# Nanobody designs against an RloB domain-containing protein

The target was an RloB domain-containing protein from Streptosporangiaceae.

Target sequence: MTVGMLLSFRTANRRRNLDDYDESDEVWCVLDTELDSNLTGRMLAKAGGKVRLALSTPCFDFWLLLHHKDHRAPFQAAGDAEKALKCVLPGWSKGNTRFADFRDGVDDACRRAKAADPEGENHMRNPSTSVWRLVESIQASAKA

Starting nanobody, numbered sequentially rather than by an antibody scheme: EVQLVESGGGLVQAGGSLRLSCVASGIIRYNRLMAWYRQPPGNERDWVATILGSLTFYADSVKGRFTVSRDNAKNTLYLQMNSLEPEDTATYYCWDYYDFIWGQGTLVTVSS

The predicted pose of the binder on its target:
């Protein structure tokens, strides 16, 4: 059984309250690969054509870590990303994730993630994350 | 903008072979995540195969009979289908996870 969790949430596109116009919502799933290519393949099979995907290898904790540190070395296991994050944020836990701890680091996280995987396509690269694509989608919706 | 066009479908007898092609209008990069899906008549789209870089994944029902591959120089994704069965009858779709788009589909009919 995987110790990591499938983390999914939805992001609504900005709805236009213009006369006869209404945009469709975007739905995103934020998923961990956990360094497991078979699990990742099965997740991709289920998601095709239904939701947009933001994948993190080994897990979302790596995306969070990039807000504070430009980490490039491969992780041995998914739990090691969580440990690395706790080292930079000793008070952090999955049940105690505060926006203030990450707010000022979002641009750095995106830049660091893109530097390692410019298109957000190399989902099994250890480490990697395409969560920056979700962030850009949210930012593009806000400008519209 | 990426556009996907499937081809190679047709009528084939059980036990036969067919190769489907999906031509992309953009650059197919090494790591671009793409897949084949199929929609049997009156049913939902079912996953067939996925290619992620050098990794390939297959539905249990097609393992050993189907092979997904790509030619980046031709921006083309392939599905080689061997030992076809009537249950393989479906419209086959190419899917691009990066741009979140489907092709228009190509019909494969496998007769008994």
């Amino acid at each position: 059984m995987t110790v990591g969790m499938l983390l999914s949430f939805r992001t609504a596109n900005r709805r236009r309250n213009l006369d006869d116009y209404d945009e469709s919502d975007e739905v995103w799933c934020v998923l961990d690969t956990e360094l497991d290519s078979n699990l990742t393949g099965r997740m991709l099979a289920k998601a095709g054509g239904k939701v947009r995907l933001a994948l993190s290898t080994p897990c979302f904790d790596f995306w969070l870590l990039l807000h504070h540190k430009d980490h490039r070395a491969p992780f041995q296991a998914a739990g090691d990303a969580e440990k690395a994050l706790k080292c930079v944020l000793p008070g952090w836990s999955k049940g105690n994730t505060r926006f203030a701890d990450f707010r000022d680091g979002v641009d750095d996280a995106c830049r660091r993630a893109k530097a390692a995987d410019p298109e957000g396509e190399n989902h099994m690269r250890n480490p990697s994350t395409s969560v920056w694509r979700l962030v850009e989608s949210i930012q593009a919706s806000a400008k519209a | 903008e990426v556009q996907l066009v499937e081809s190679g479908g047709g009528l084939v007898q059980a036990g036969g072979s067919l190769r489907l092609s999906c031509v992309a209008s953009g650059i197919i990069r090494y790591n671009r995540l793409m897949a084949w899906y199929r929609q049997p008549p009156g049913n939902e789209r079912d996953w067939v195969a996925t290619i992620l870089g050098s990794l390939t994944f297959y539905a249990d029902s097609v393992k050993g009979r189907f092979t997904v591959s790509r030619d980046n120089a031709k921006n083309t994704l392939y599905l080689q289908m061997n030992s076809l069965e009537p249950e393989d009858t479906a419209t086959y779709y190419c899917w691009d996870y990066y741009d979140f788009i489907w092709g228009q589909g190509t019909l494969v009919t496998v007769s008994s």

All structures and binding changes described here are computational predictions, not experimental observations.

## CDR contacts with the target helix and acidic loop

The first design combined L33F, Y97F and Y98D and was predicted to bind far worse. Binder L33 (CDR1) and Y97 (CDR3) had rested against target helix residue L44, with Y97 hydrogen bonding to its backbone, while Y98 (CDR3) had contacted target E119, E121 and R133. The variant could not be placed reliably. Added bulk, a lost hydroxyl or an acid beside two glutamates could each have contributed.

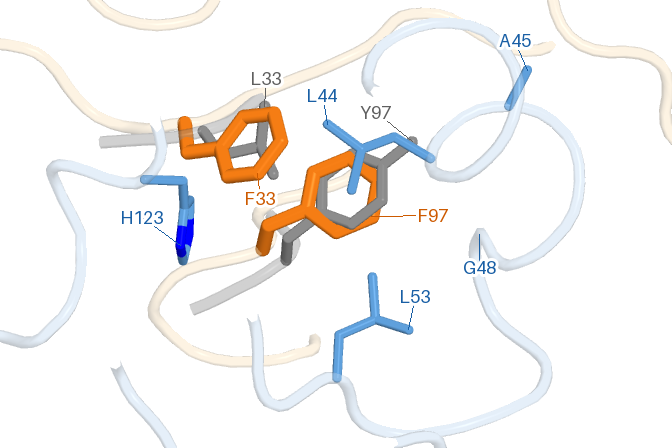
Y97F and L33F overlaid on the earlier pose near target L44 and H123, with old side chains gray, new ones orange and target residues blue. These views use one predicted model apiece and draw its polar contacts as dashes; the text goes by what most predictions agree on, which may be fewer bonds.

R29K with F57Y was also predicted to bind far worse. Binder R29 (CDR1) had formed salt bridges with target E119 and E121, and F57 (CDR2) had lain against target S37 and G41. No dependable pose emerged. Lysine keeps the charge but lacks arginine's broad hydrogen-bonding group, which may matter between two carboxylates.

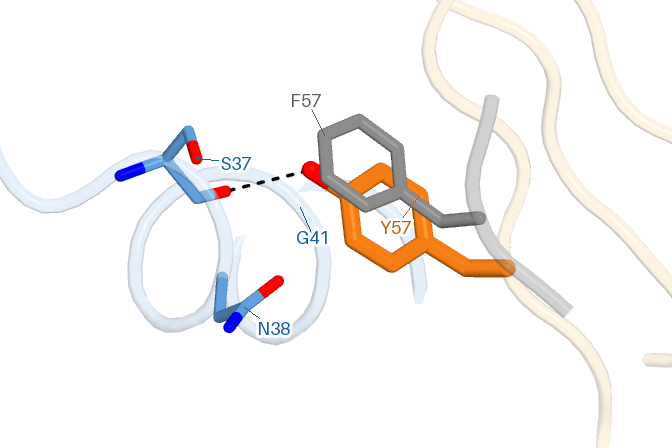
F57Y beside target S37, N38 and G41.

Predicted binding fell sharply with R29S and F100Y, and the pose became uncertain. Serine could not replace the salt bridges of binder R29, and tyrosine added a hydroxyl to F100 (CDR3), which had covered target G49 through R52. The two effects could not be separated here.

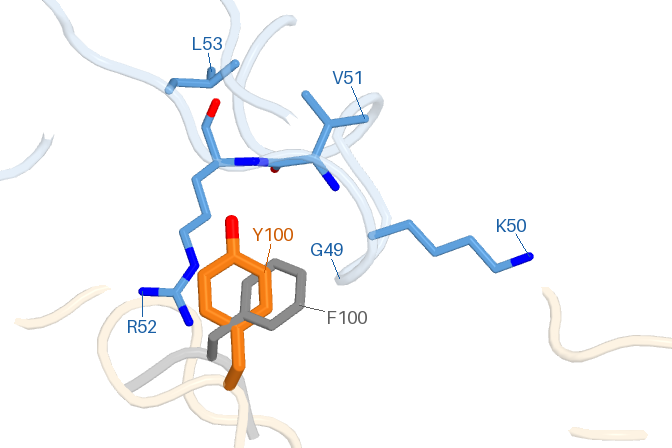
F100Y beside target G49 through L53.

A design pairing R29K with L52Q was predicted to bind far worse and had no trustworthy pose. Binder L52 (CDR2) had leaned on target H123, so glutamine may have weakened a nonpolar contact, although the accompanying loss of arginine could also have been responsible.

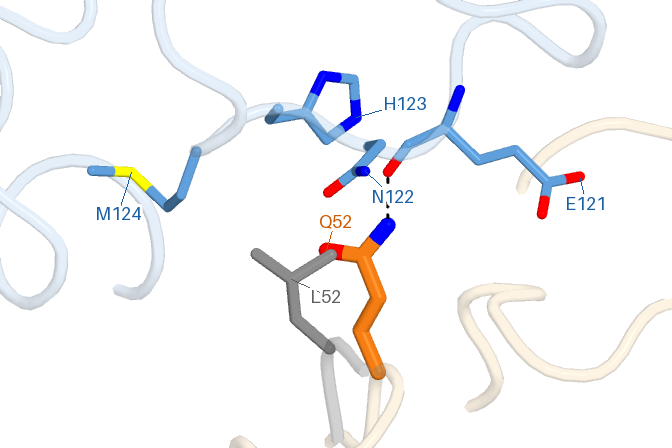
L52Q near target E121 through M124.

## The target's glycine loop

W95Q alone was predicted to bind worse. Binder W95 (CDR3) had lain over target G48 and G49, and its replacement left the pose unresolved. Glycines expose flat backbone, which an indole ring probably covers better than a flexible amide.

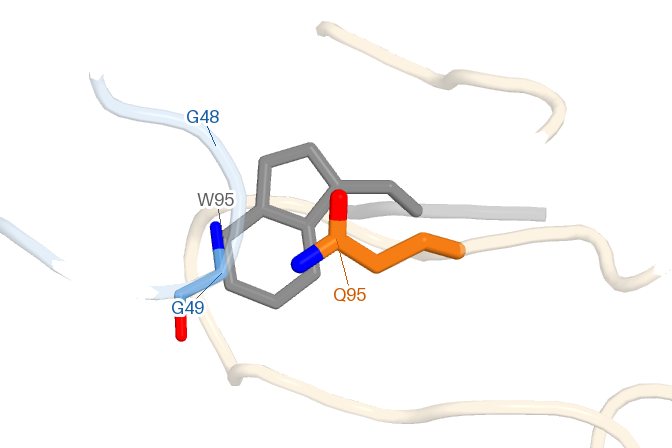
W95Q beside target G48 and G49.

On its own, F100Y was predicted to bind far worse, with no reliable placement. A single hydroxyl was therefore enough to upset the modelled complex, perhaps because it crowded target G49 through R52 or lacked a hydrogen-bond partner there.

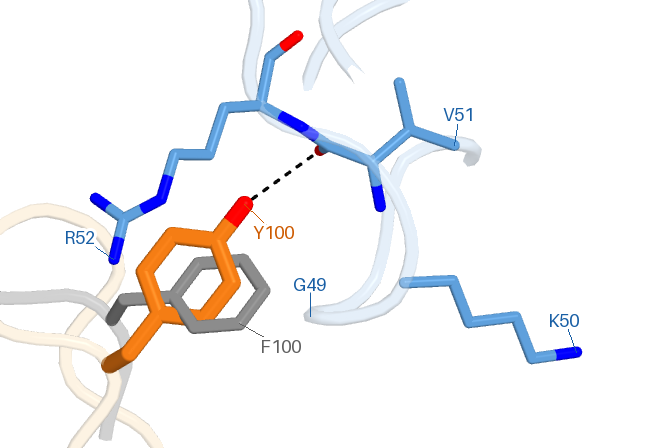
F100Y against target G49, K50, V51 and R52.

## CDR1 and CDR2 around target E121

The design carrying N31A and G53E was predicted to bind far better and became the working design. Binder position 31 (CDR1) only grazed target E121 before and after, and position 53 (CDR2) went from no stable contact to brushing target N122. Elsewhere, binder R32 gained contact with N122, while Y97 left target L44 for H123 and the L53 backbone. The replacements may have acted through loop shape, since their own contacts did not explain the gain.

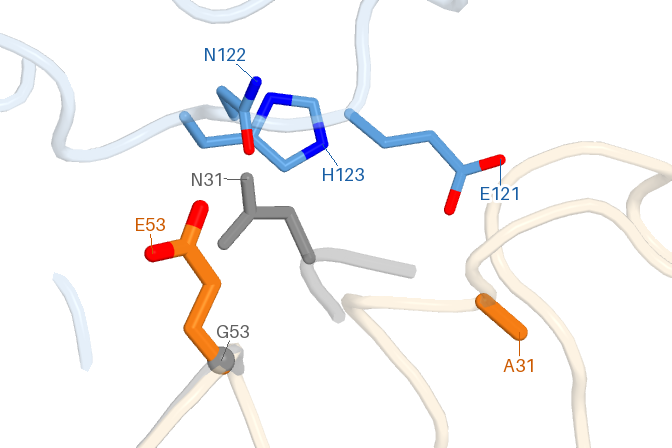
N31A and G53E near target E121, N122 and H123, with the old binder overlaid on the new pose.

R32G with F57Y was predicted to bind far worse than this working design. Binder R32 (CDR1) had pressed against target E121 and N122, with a backbone hydrogen bond to E121, and F57 had covered target G41. The variant's position was uncertain. Glycine removed a positive side chain beside the acidic loop and may have loosened CDR1, but tyrosine's share remained unknown.

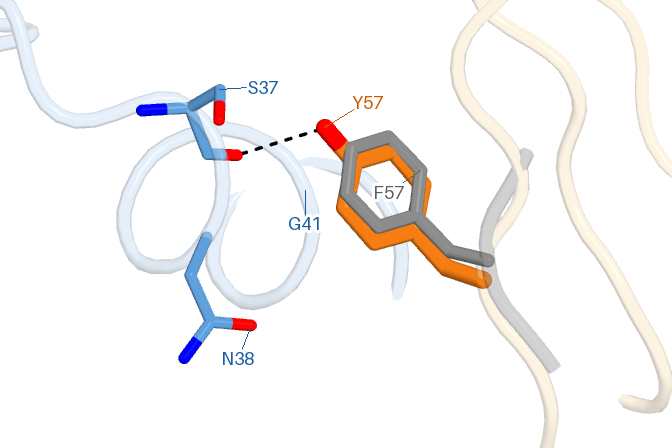
F57Y near target S37, N38 and G41.

Together, R29K, Y30F and R32D gave far worse predicted binding and no credible pose. Binder Y30 (CDR1) had only skimmed target E119 and E121, whereas both arginines had engaged that loop directly. Repulsion between the new aspartate and the glutamates was one plausible cause.

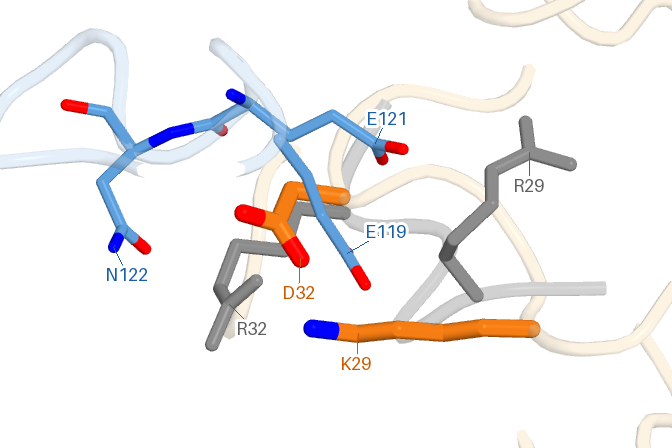
R32D and R29K overlaid on the earlier pose beside target E119, E121 and N122.

## CDR3 and the neighboring CDR1 loop

Y97N was predicted to bind about the same and was not retained. Asparagine kept the tyrosine's packing and backbone hydrogen bond with target L53, but lost its contacts with target H123 and S130. Binder E53 gained hydrogen bonds to the backbone of target H123 and M124, while binder R29 lost its salt bridge with E121. These shifts may have offset one another.

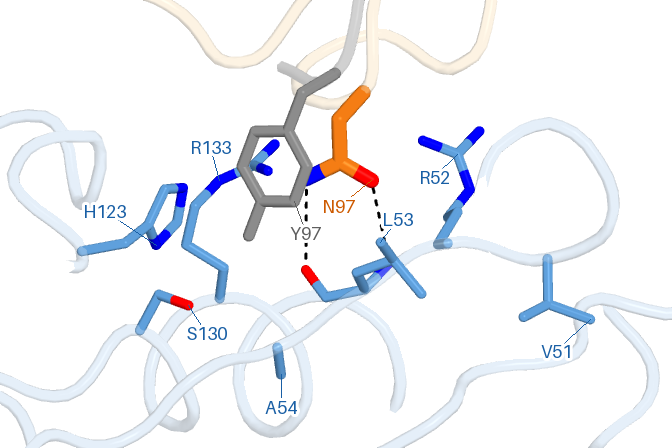
Y97N among target residues including L53, H123 and S130.

Y30S with the reversion A31N was predicted to bind far worse, and the complex could not be modelled with confidence. Both binder positions had made only glancing contact with the acidic loop, which did not account for so large a loss. An effect on CDR1 conformation was possible.

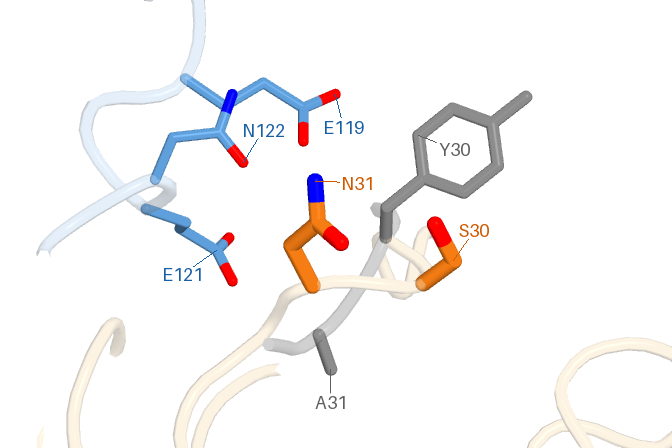
A31N and Y30S overlaid on the earlier pose near target E119, E121 and N122.

With D99Y, the nanobody was predicted to bind better, and this became the working design. Binder position 99 (CDR3) made only marginal contact with target R52 as either residue. Binder Y97, however, gained hydrogen bonds to target H123 and the G120 backbone, suggesting an indirect benefit through the arrangement of CDR3.

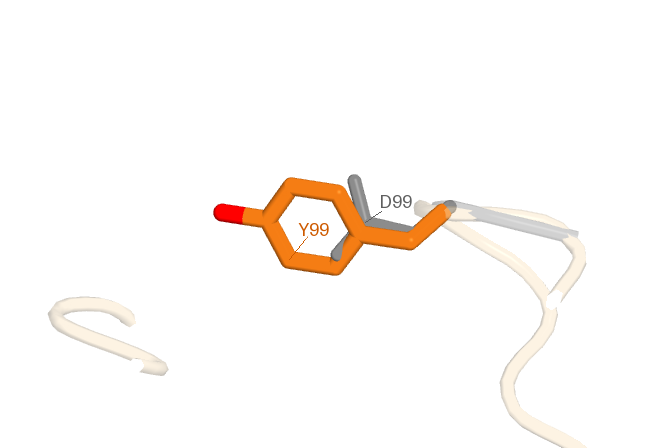
D99Y, with no target residue close enough to be drawn.

## CDR2 on the target helix and CDR3 at the acidic loop

L55W, F57W and F100P were together predicted to bind better, and all three were carried forward. In CDR2, binder W55 settled against target S37 and M124, which leucine had only grazed. W57 kept the contact with target G41, reached L44 and M124, and hydrogen bonded to the S37 backbone. The larger rings plausibly filled the space between helix and loop. Binder P100 gave up nearly all of phenylalanine's contacts, so that packing was dispensable in this combination, despite the earlier intolerance of tyrosine. No replacement could be credited individually.

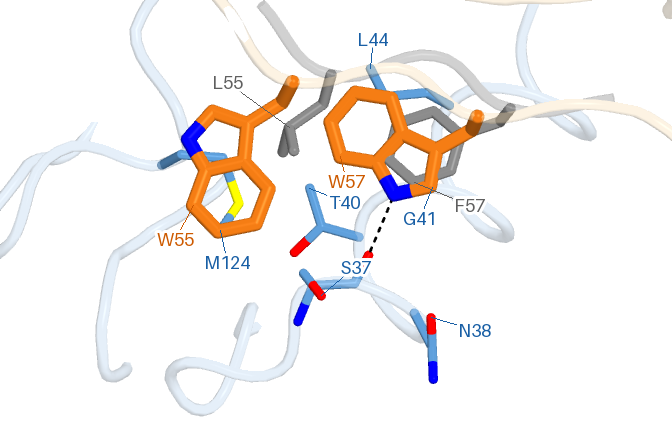
F57W and L55W against target residues including S37, G41, L44 and M124.

The combination R29S, L52G and Y98R was predicted to bind far worse and yielded no dependable pose. It removed the side chains through which binder R29 paired with target E121, L52 touched target N122 through M124, and Y98 lay against target E119, E121 and R133. The new arginine might have suited the glutamates but could also have repelled R133.

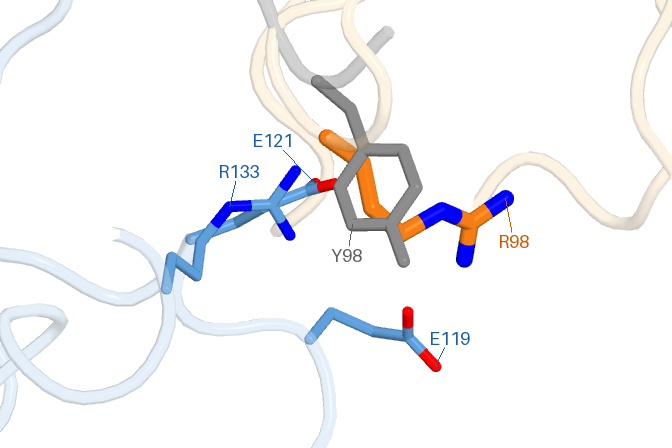
Y98R beside target E119, E121 and R133.

Far worse binding was predicted for Y30L with the reversions W55L and W57F, whose placement was uncertain. The smaller CDR2 residues presumably covered less of target S37, L44 and M124, and phenylalanine cannot donate tryptophan's hydrogen bond. The replacement of binder Y30, at the edge of the interface, may also have mattered.

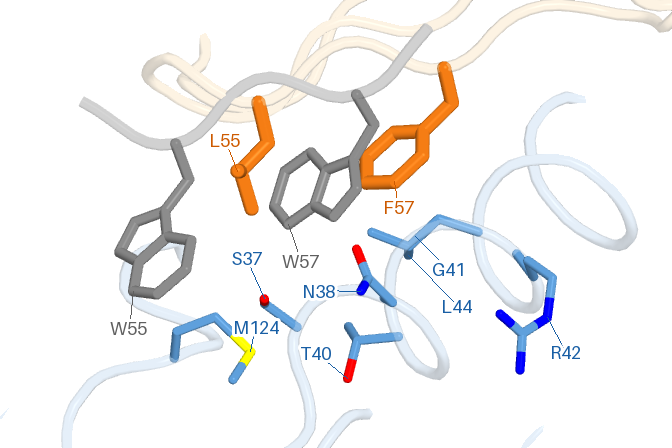
W57F and W55L near target residues including S37, G41, L44 and M124.

Y98D alone was predicted to bind far worse. Binder D98 kept the backbone hydrogen bond to target R133, and added a salt bridge with it and a hydrogen bond to target H123. However, tyrosine's packing against target E119, E121 and R133 disappeared, as did binder W57's contact with target M124. The new polar bonds apparently could not compensate for the lost ring and a negative charge near two glutamates.

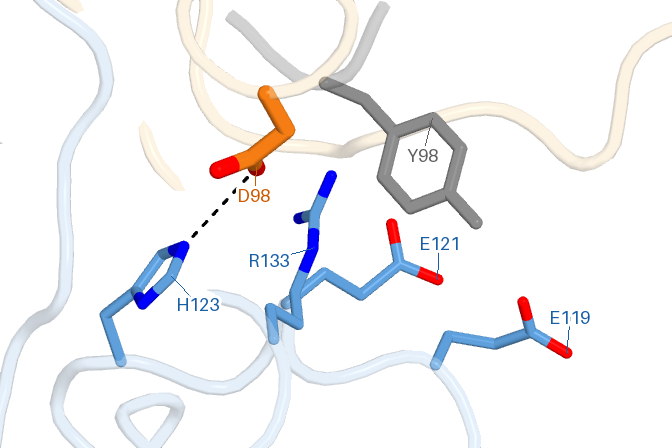
Y98D among target E119, E121, H123 and R133.

## The complete interface

The best design carried N31A, G53E, L55W, F57W, D99Y and F100P. It was predicted to bind far better than the starting nanobody, with a confidently modelled interface.

Final sequence: EVQLVESGGGLVQAGGSLRLSCVASGIIRYARLMAWYRQPPGNERDWVATILESWTWYADSVKGRFTVSRDNAKNTLYLQMNSLEPEDTATYYCWDYYYPIWGQGTLVTVSS

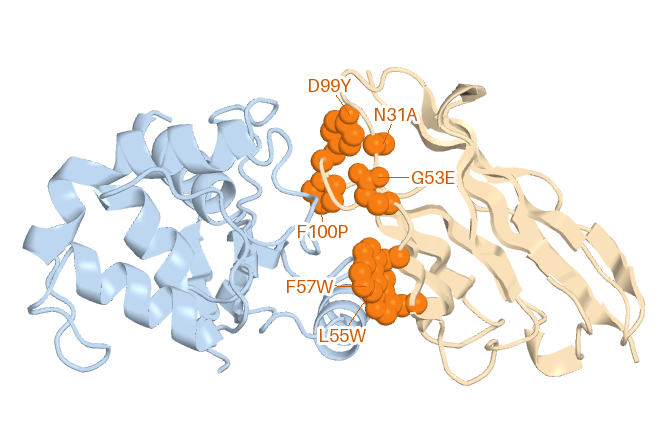
The final complex, with the target pale blue, the binder pale orange and side chains that differ from the start as orange spheres.

The predictions favored broad aromatic coverage: binder W55 and W57 between the target helix and M124, W95 over target G48 and G49, and Y98 across target E119, E121 and R133. Binder L33 and L52 supplied further nonpolar packing, as did framework Y37, W47 and W102. Arginines at binder 29 and 32 complemented the acidic loop, and every design replacing either fared far worse, though always with other changes present.

At the margins, the predictions favored binder A31 paired with E53, and Y99. Position 97 tolerated asparagine, and position 100 accepted proline alongside the two CDR2 tryptophans. The individual replacements to avoid were glutamine at 95, aspartate at 98 and tyrosine at 100.